# Designing a minibinder for an ice-structuring protein

The target is an ice-structuring protein from Pseudocrenilabrinae.

Target sequence: PKCLWIKIYLLCIYNLFLLQLGKSVIAKVTITKGTVLSLDMFAVKVGEPKGIPPENMQNLVGKKIKVDVEEDDSILADMIE

Starting binder: SPDDEEEAIVEKHFRKQLAAVRANDPEKVKEILLEMADDIDLPDADKKKMKSNINSRSPETVMNMIKDVVLVVGEGMDD

The two are predicted to dock like this:
Amino acid sequence: PKCLWIKIYLLCIYNLFLLQLGKSVIAKVTITKGTVLSLDMFAVKVGEPKGIPPENMQNLVGKKIKVDVEEDDSILADMIE
Amino acid sequence: SPDDEEEAIVEKHFRKQLAAVRANDPEKVKEILLEMADDIDLPDADKKKMKSNINSRSPETVMNMIKDVVLVVGEGMDD
Repeated sequence: PKCLWIKIYLLCIYNLFLLQLGKSVIAKVTITKGTVLSLDMFAVKVGEPKGIPPENMQNLVGKKIKVDVEEDDSILADMIE
Repeated sequence: SPDDEEEAIVEKHFRKQLAAVRANDPEKVKEILLEMADDIDLPDADKKKMKSNINSRSPETVMNMIKDVVLVVGEGMDD
């Protein structure tokens, strides 16, 4: 029935808005200033403040971080050289 | 009933969303999601968070994340 499908849609969109769209790039490990970044250093999680969007995570590989970042901190654009 | 009113609001936005997905129009998809976030019955803080999350992602990413759900629901509603 149509009403069931609309409820399914609402629940899916709700989870998408709160969980999936809220994810950003997070440090999986502590990263010291001057480190050349690689994918194994990153996780994708909900974090505050919002970090770099996950679709841009590949762009970080090979760049240097210009500040110390602790495990579970968001990776922000102003941290990248 | 309140549930019927909310369902009508959600269905209206869903039908706009289905049309935008079928037209392969990511900018419109994102715009419709932002409109839906304003119209659903939630506290203002939750609406702000939803809109912030939507606005943090590119229209292409937003469409890629919702298009399968939109198409599956559309098929289910058509019998």

All structures and shifts in binding here are computed predictions, unconfirmed by measurement.

## Round 1

With phenylalanine in place of Arg57 and methionine in place of Ile66, does the binder attach better? No, it is predicted to attach less well.

Binder Arg57, in a loop, forms a salt bridge with target Glu55 and a hydrogen bond to the backbone of target Gln20. Phenylalanine can make neither and meets target Phe17 as the binder shifts. The template, the best design so far, remains the starting binder.

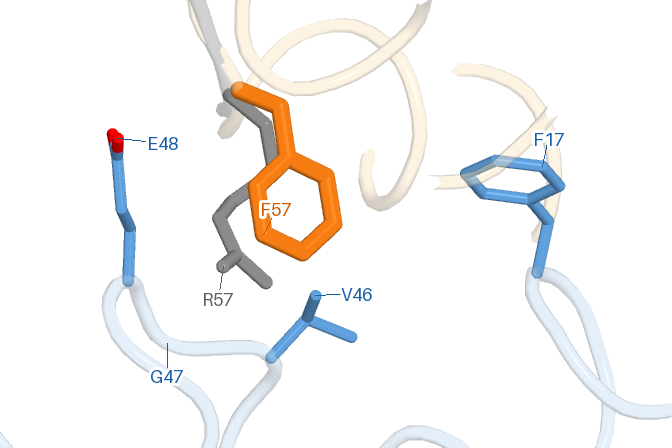
Phenylalanine (orange) in place of Arg57 (gray, overlaid on the new pose), with target Phe17 and Val46 (blue). Here and below, any dashes link polar atoms that lie close in one sampled model; only those that persist from model to model count as bonds in the text.

## Round 2

Do lysine in place of Glu11 and leucine in place of Phe14 leave binding unchanged? No, predicted binding goes down.

Both sit in the binder's first helix. Reversing the charge removes a salt bridge to target Lys2, a plausible cost, while leucine keeps target Tyr9 but trades Ile6 for Trp5.

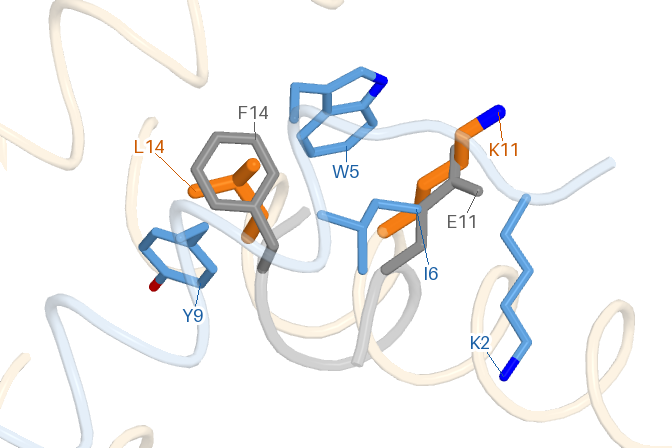
Lysine in place of Glu11 and leucine in place of Phe14, with target Lys2, Trp5, Ile6 and Tyr9.

## Round 3

Could tryptophan in place of Met36 and glutamine in place of Ser56 boost affinity? No, they sharply reduce predicted binding.

In the template, Met36 lies against target Tyr9 and Ile13, and Ser56 against target Lys50. The variant cannot be placed reliably, so crowding by tryptophan is only a guess.

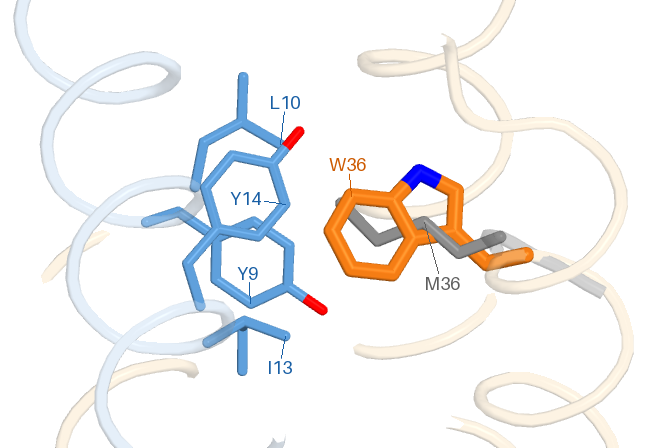
Tryptophan in place of Met36, with target Tyr9 and Ile13.

## Round 4

Would tyrosine in place of Glu11 and valine in place of Asn53 help or hurt? They are predicted to hurt.

Tyrosine forfeits the bridge to target Lys2. In the binder's third helix, valine keeps nonpolar contact but loses asparagine's hydrogen bonds to target Lys50 and the Phe17 backbone. Either polar loss could matter.

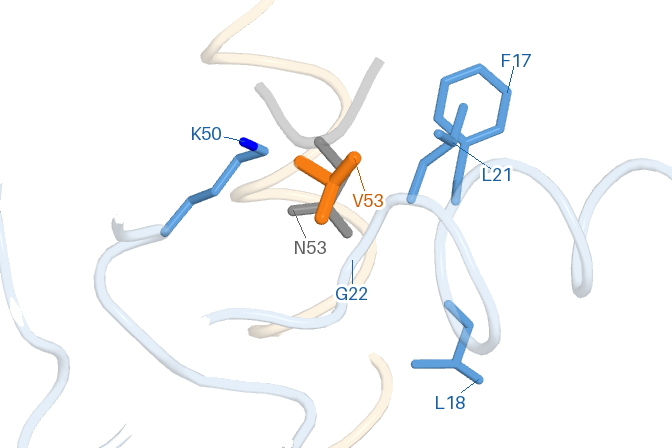
Valine in place of Asn53, with target Phe17, Leu21 and Lys50.

## Round 5

Does the binder hold on better with lysine in place of Arg57 and tryptophan in place of Val62? No, its predicted hold is far weaker.

No dependable pose emerges. Lysine keeps the charge but lacks arginine's forked hydrogen-bonding tip, and tryptophan may be too large where valine only grazes target Leu21.

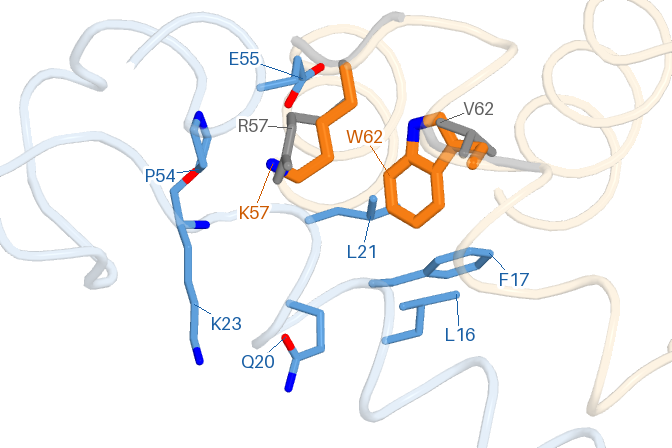
Lysine in place of Arg57 and tryptophan in place of Val62, overlaid on the template's pose, with target Leu21 and Glu55.

## Round 6

Is binding the same with histidine in place of Phe14 and glutamate in place of Ile66? No, computed binding goes up.

In the binder's fourth helix, glutamate exchanges packing against target Ile13 and Leu16 for a hydrogen bond to target Tyr9. Histidine rests against target Trp5 and Tyr9, leaving Ile6. Those partly polar rings may welcome polar neighbours, though neither change is tested alone. Both enter the template.

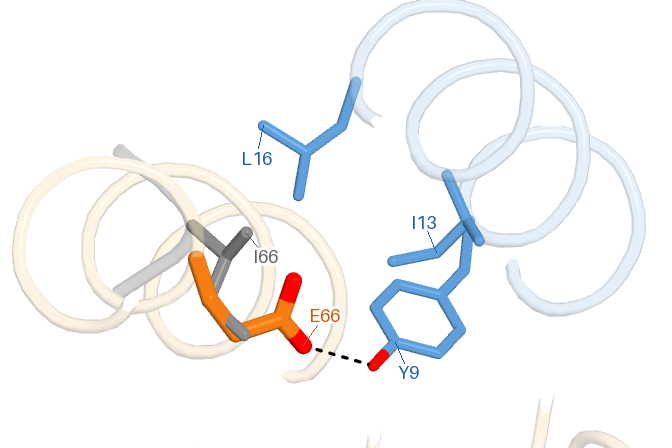
Glutamate in place of Ile66, with target Tyr9, Ile13 and Leu16.

## Round 7

Could glutamate in place of Arg57 and leucine in place of Glu66 strengthen binding? No, they are expected to weaken it.

Leucine gives up the hydrogen bond to target Tyr9. The binder shifts, and its new glutamate, perhaps repelled by target Glu55, pairs with target Lys23.

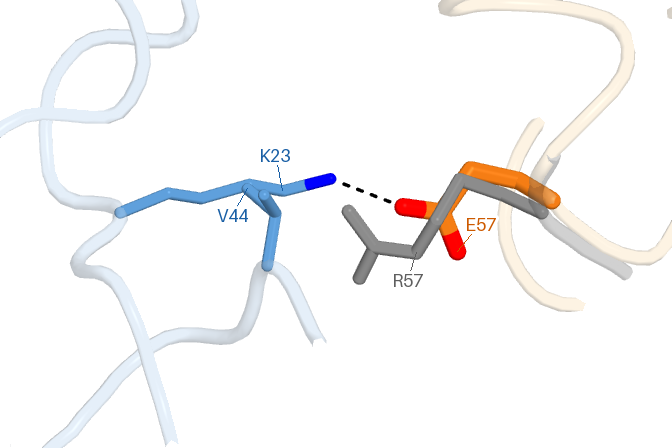
Glutamate in place of Arg57, with the template overlaid on the new pose beside target Lys23 and Val44.

## Round 8

Would alanine in place of Glu7 and leucine in place of His14 aid or harm the interaction? They harm it in the prediction.

Alanine scarcely reaches target Ile6, which glutamate rests against, and leucine keeps target Tyr9 but loses Trp5. Thinner coverage of the target helix may be the cause.

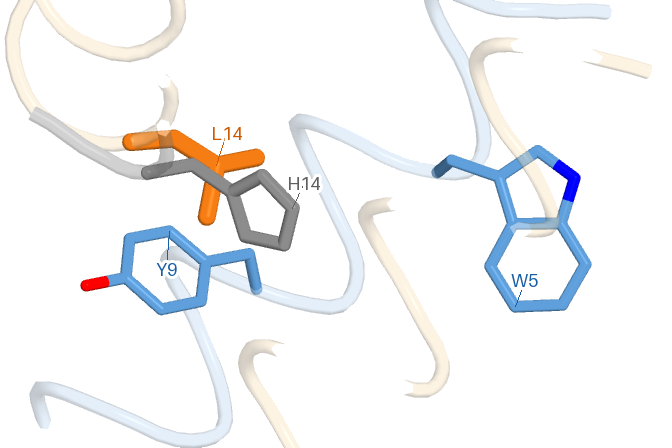
Leucine in place of His14, with target Trp5 and Tyr9.

## Round 9

With tyrosine in place of both His14 and Arg57, does the binder attach better? No, modelled attachment is far poorer.

There is no trustworthy structure to explain this, although tyrosine cannot reproduce arginine's salt bridge to target Glu55.

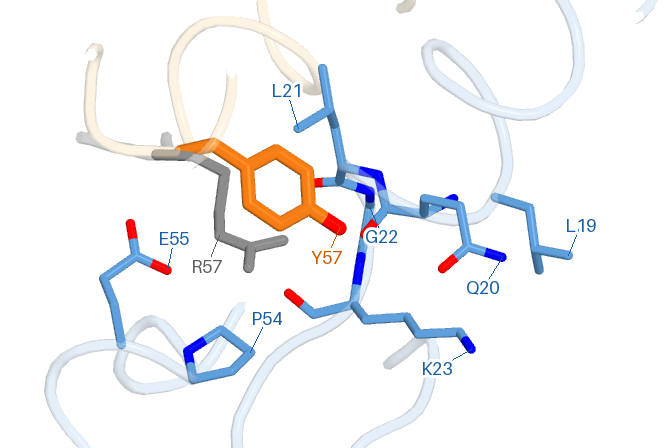
Tyrosine in place of Arg57, overlaid on the template's pose, with target Gln20, Leu21 and Glu55.

## Round 10

Does binding stay level with methionine in place of Leu33, threonine in place of Ala37, alanine in place of Leu42 and isoleucine in place of Val69? No, predicted binding rises greatly.

In the binder's fourth helix, valine touches target Tyr9 and Cys12. Isoleucine, one carbon larger, also reaches target Ile13 and Leu16, plausibly filling this nonpolar patch better. Methionine still meets target Phe17, threonine only brushes it, and alanine lets go of target Tyr14.

Elsewhere, binder Asp3 and Glu6 gain salt bridges to target Lys7, while binder Glu66 loses its hydrogen bond. The credit cannot be divided, and all four changes join the template.

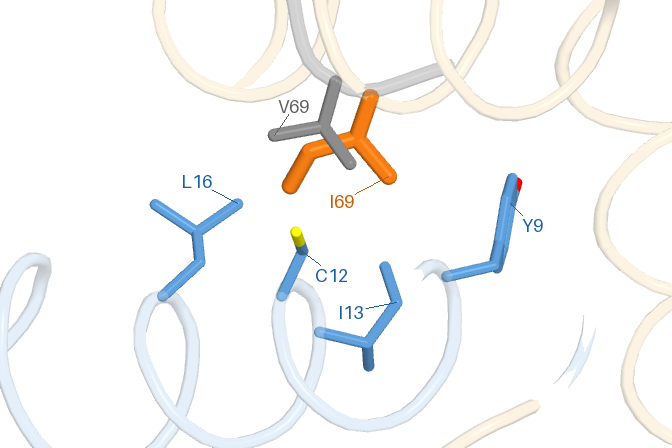
Isoleucine in place of Val69, with target Tyr9, Cys12, Ile13 and Leu16.

## Round 11

Could arginine in place of Lys49 and valine in place of Ile69 raise affinity? No, computed affinity falls.

Arginine touches target Leu18 just as lysine does, whereas valine surrenders target Ile13 and Leu16. This suggests that isoleucine's reach matters, although the bridges to target Lys7 also vanish.

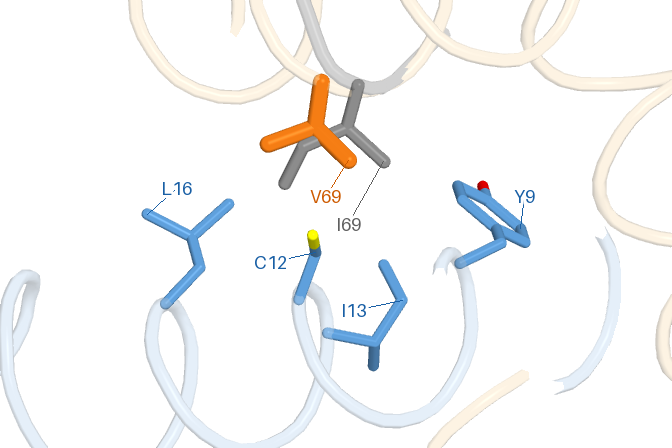
Valine in place of Ile69, with target Tyr9, Cys12, Ile13 and Leu16.

## Round 12

Would isoleucine in place of Glu7, leucine in place of Met33, glutamate in place of Ile69 and alanine in place of Gly76 help or hurt? They are predicted to hurt badly.

The binder shifts, losing Glu7's bridge to target Lys2 and Gly76's backbone hydrogen bond to target Trp5. Glutamate bonds to target Tyr9 but abandons Cys12, Ile13 and Leu16, a patch probably ill suited to charge.

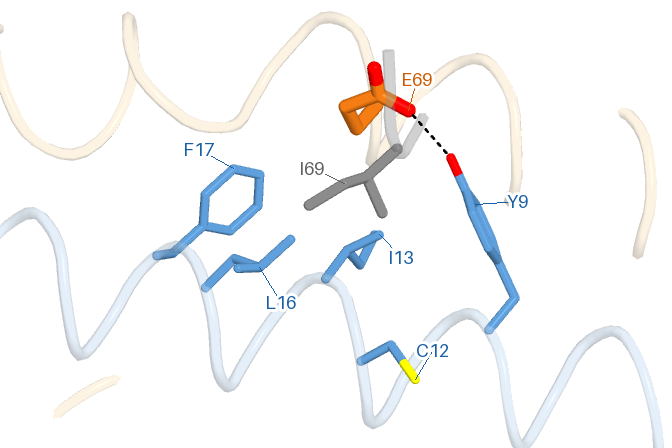
Glutamate in place of Ile69, with target Tyr9, Ile13 and Phe17.

## Round 13

Does the binder grip better with tyrosine in place of both Val10 and Met33? No, its predicted grip is about as before.

Binder Tyr33, in the second helix, adds target Ile13 and Leu16 to the Phe17 contact, while binder Tyr10 loses target Leu10. Gains and losses may cancel, and the template stays as it is.

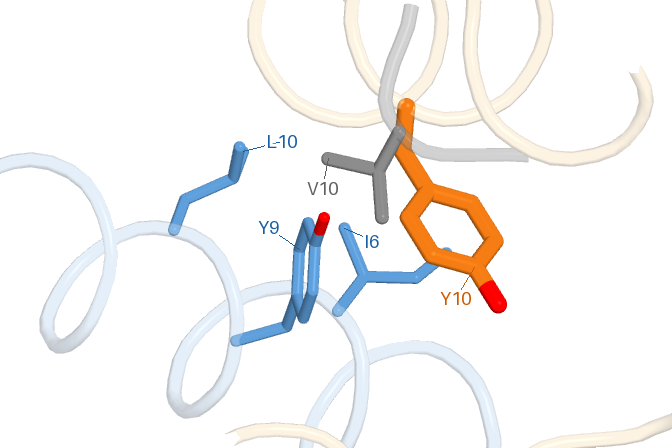
Tyrosine in place of Val10, with target Ile6, Tyr9 and Leu10.

## Round 14

Is binding unchanged by tryptophan in place of both Met50 and Met77, tyrosine in place of Arg57 and asparagine in place of Thr61? No, modelled binding drops steeply.

In the template, Met50 covers target Tyr14, Phe17 and Leu18, and the other methionine covers target Trp5, Ile6 and Tyr9. Binder Arg57 and Thr61 both hold target Glu55. Added bulk and disturbed polar bonds are suspects, but the variant's placement is too uncertain to tell.

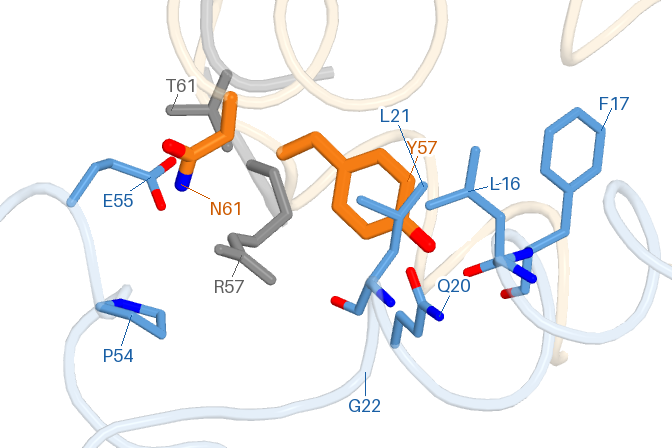
Tyrosine in place of Arg57 and asparagine in place of Thr61, overlaid on the template's pose, with target Leu21 and Glu55.

## Round 15

Could valine in place of Thr37 and methionine in place of Val73 boost binding? No, they are expected to reduce it.

Valine settles against target Phe17, and methionine keeps the contacts with target Trp5, Ile8 and Tyr9. These local contacts do not explain the decline, but salt bridges lost elsewhere, to target Lys2 and Lys7, might.

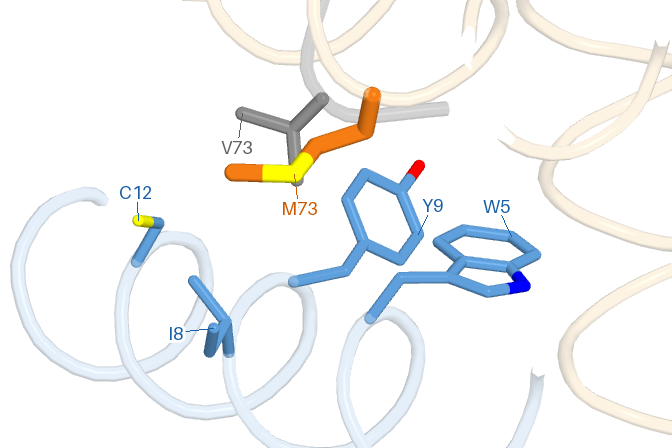
Methionine in place of Val73, with target Trp5, Ile8 and Tyr9.

## Round 16

Would glycine in place of Val10, leucine in place of Ile40, methionine in place of Arg57 and alanine in place of Gly76 help or hinder? They greatly hinder predicted binding.

With no credible pose, the reasons are tentative. Glycine removes a side chain that covers target Ile6, Tyr9 and Leu10 and may loosen the binder's first helix, while methionine offers target Glu55 no charge.

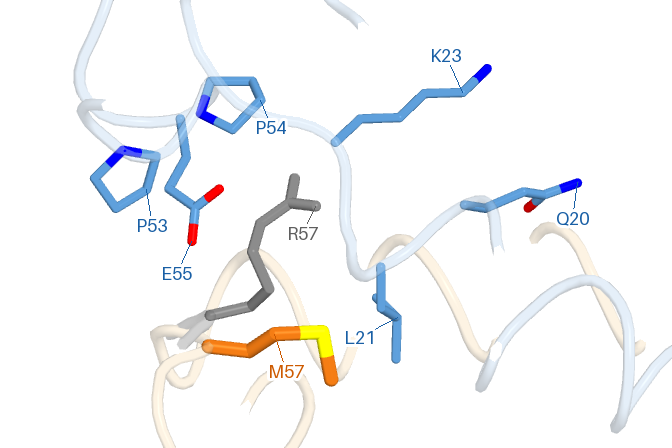
Methionine in place of Arg57, overlaid on the template's pose, with target Gln20, Leu21 and Glu55.

## What this target wants

The best design is the template from round 10, predicted to bind far better than the start. It carries His14 and Glu66 from round 6, plus Met33, Thr37, Ala42 and Ile69.

Final binder: SPDDEEEAIVEKHHRKQLAAVRANDPEKVKEIMLEMTDDIDAPDADKKKMKSNINSRSPETVMNMEKDIVLVVGEGMDD

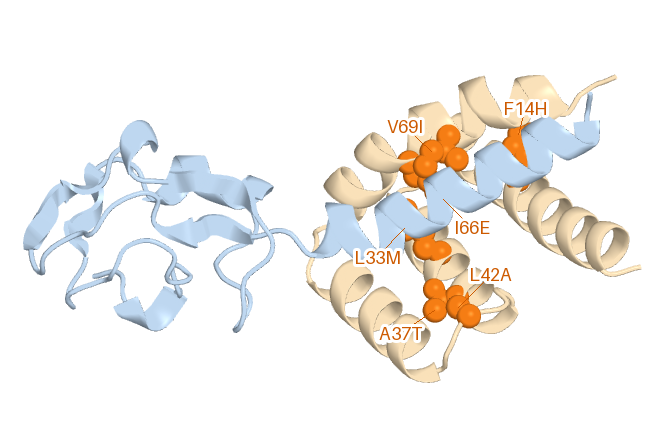
The final complex, with the target pale blue, the binder pale orange and changed side chains as orange spheres.

The predictions favor nonpolar cover along the target helix from Trp5 to Leu21, supplied by binder Val10, Met33, Met36, Met50, Ile54, Met65, Ile69, Val73 and Met77. Designs with isoleucine at binder position 69 fare better than those with valine or glutamate, and histidine appears preferable to leucine at 14.

Around that core they favor polar anchors: acidic binder residues at 3, 6, 7 and 11 facing target Lys2 and Lys7, binder Asn53 bonding to the target backbone, and binder Arg57, Ser58 and Thr61 holding target Glu55.

Every variant lacking binder Arg57 fares worse. The predictions also discourage removing the first helix's acids, putting charge at 69, or introducing tryptophan at 36, 50, 62 or 77. Because the changes always come in groups, each of these preferences remains an inference.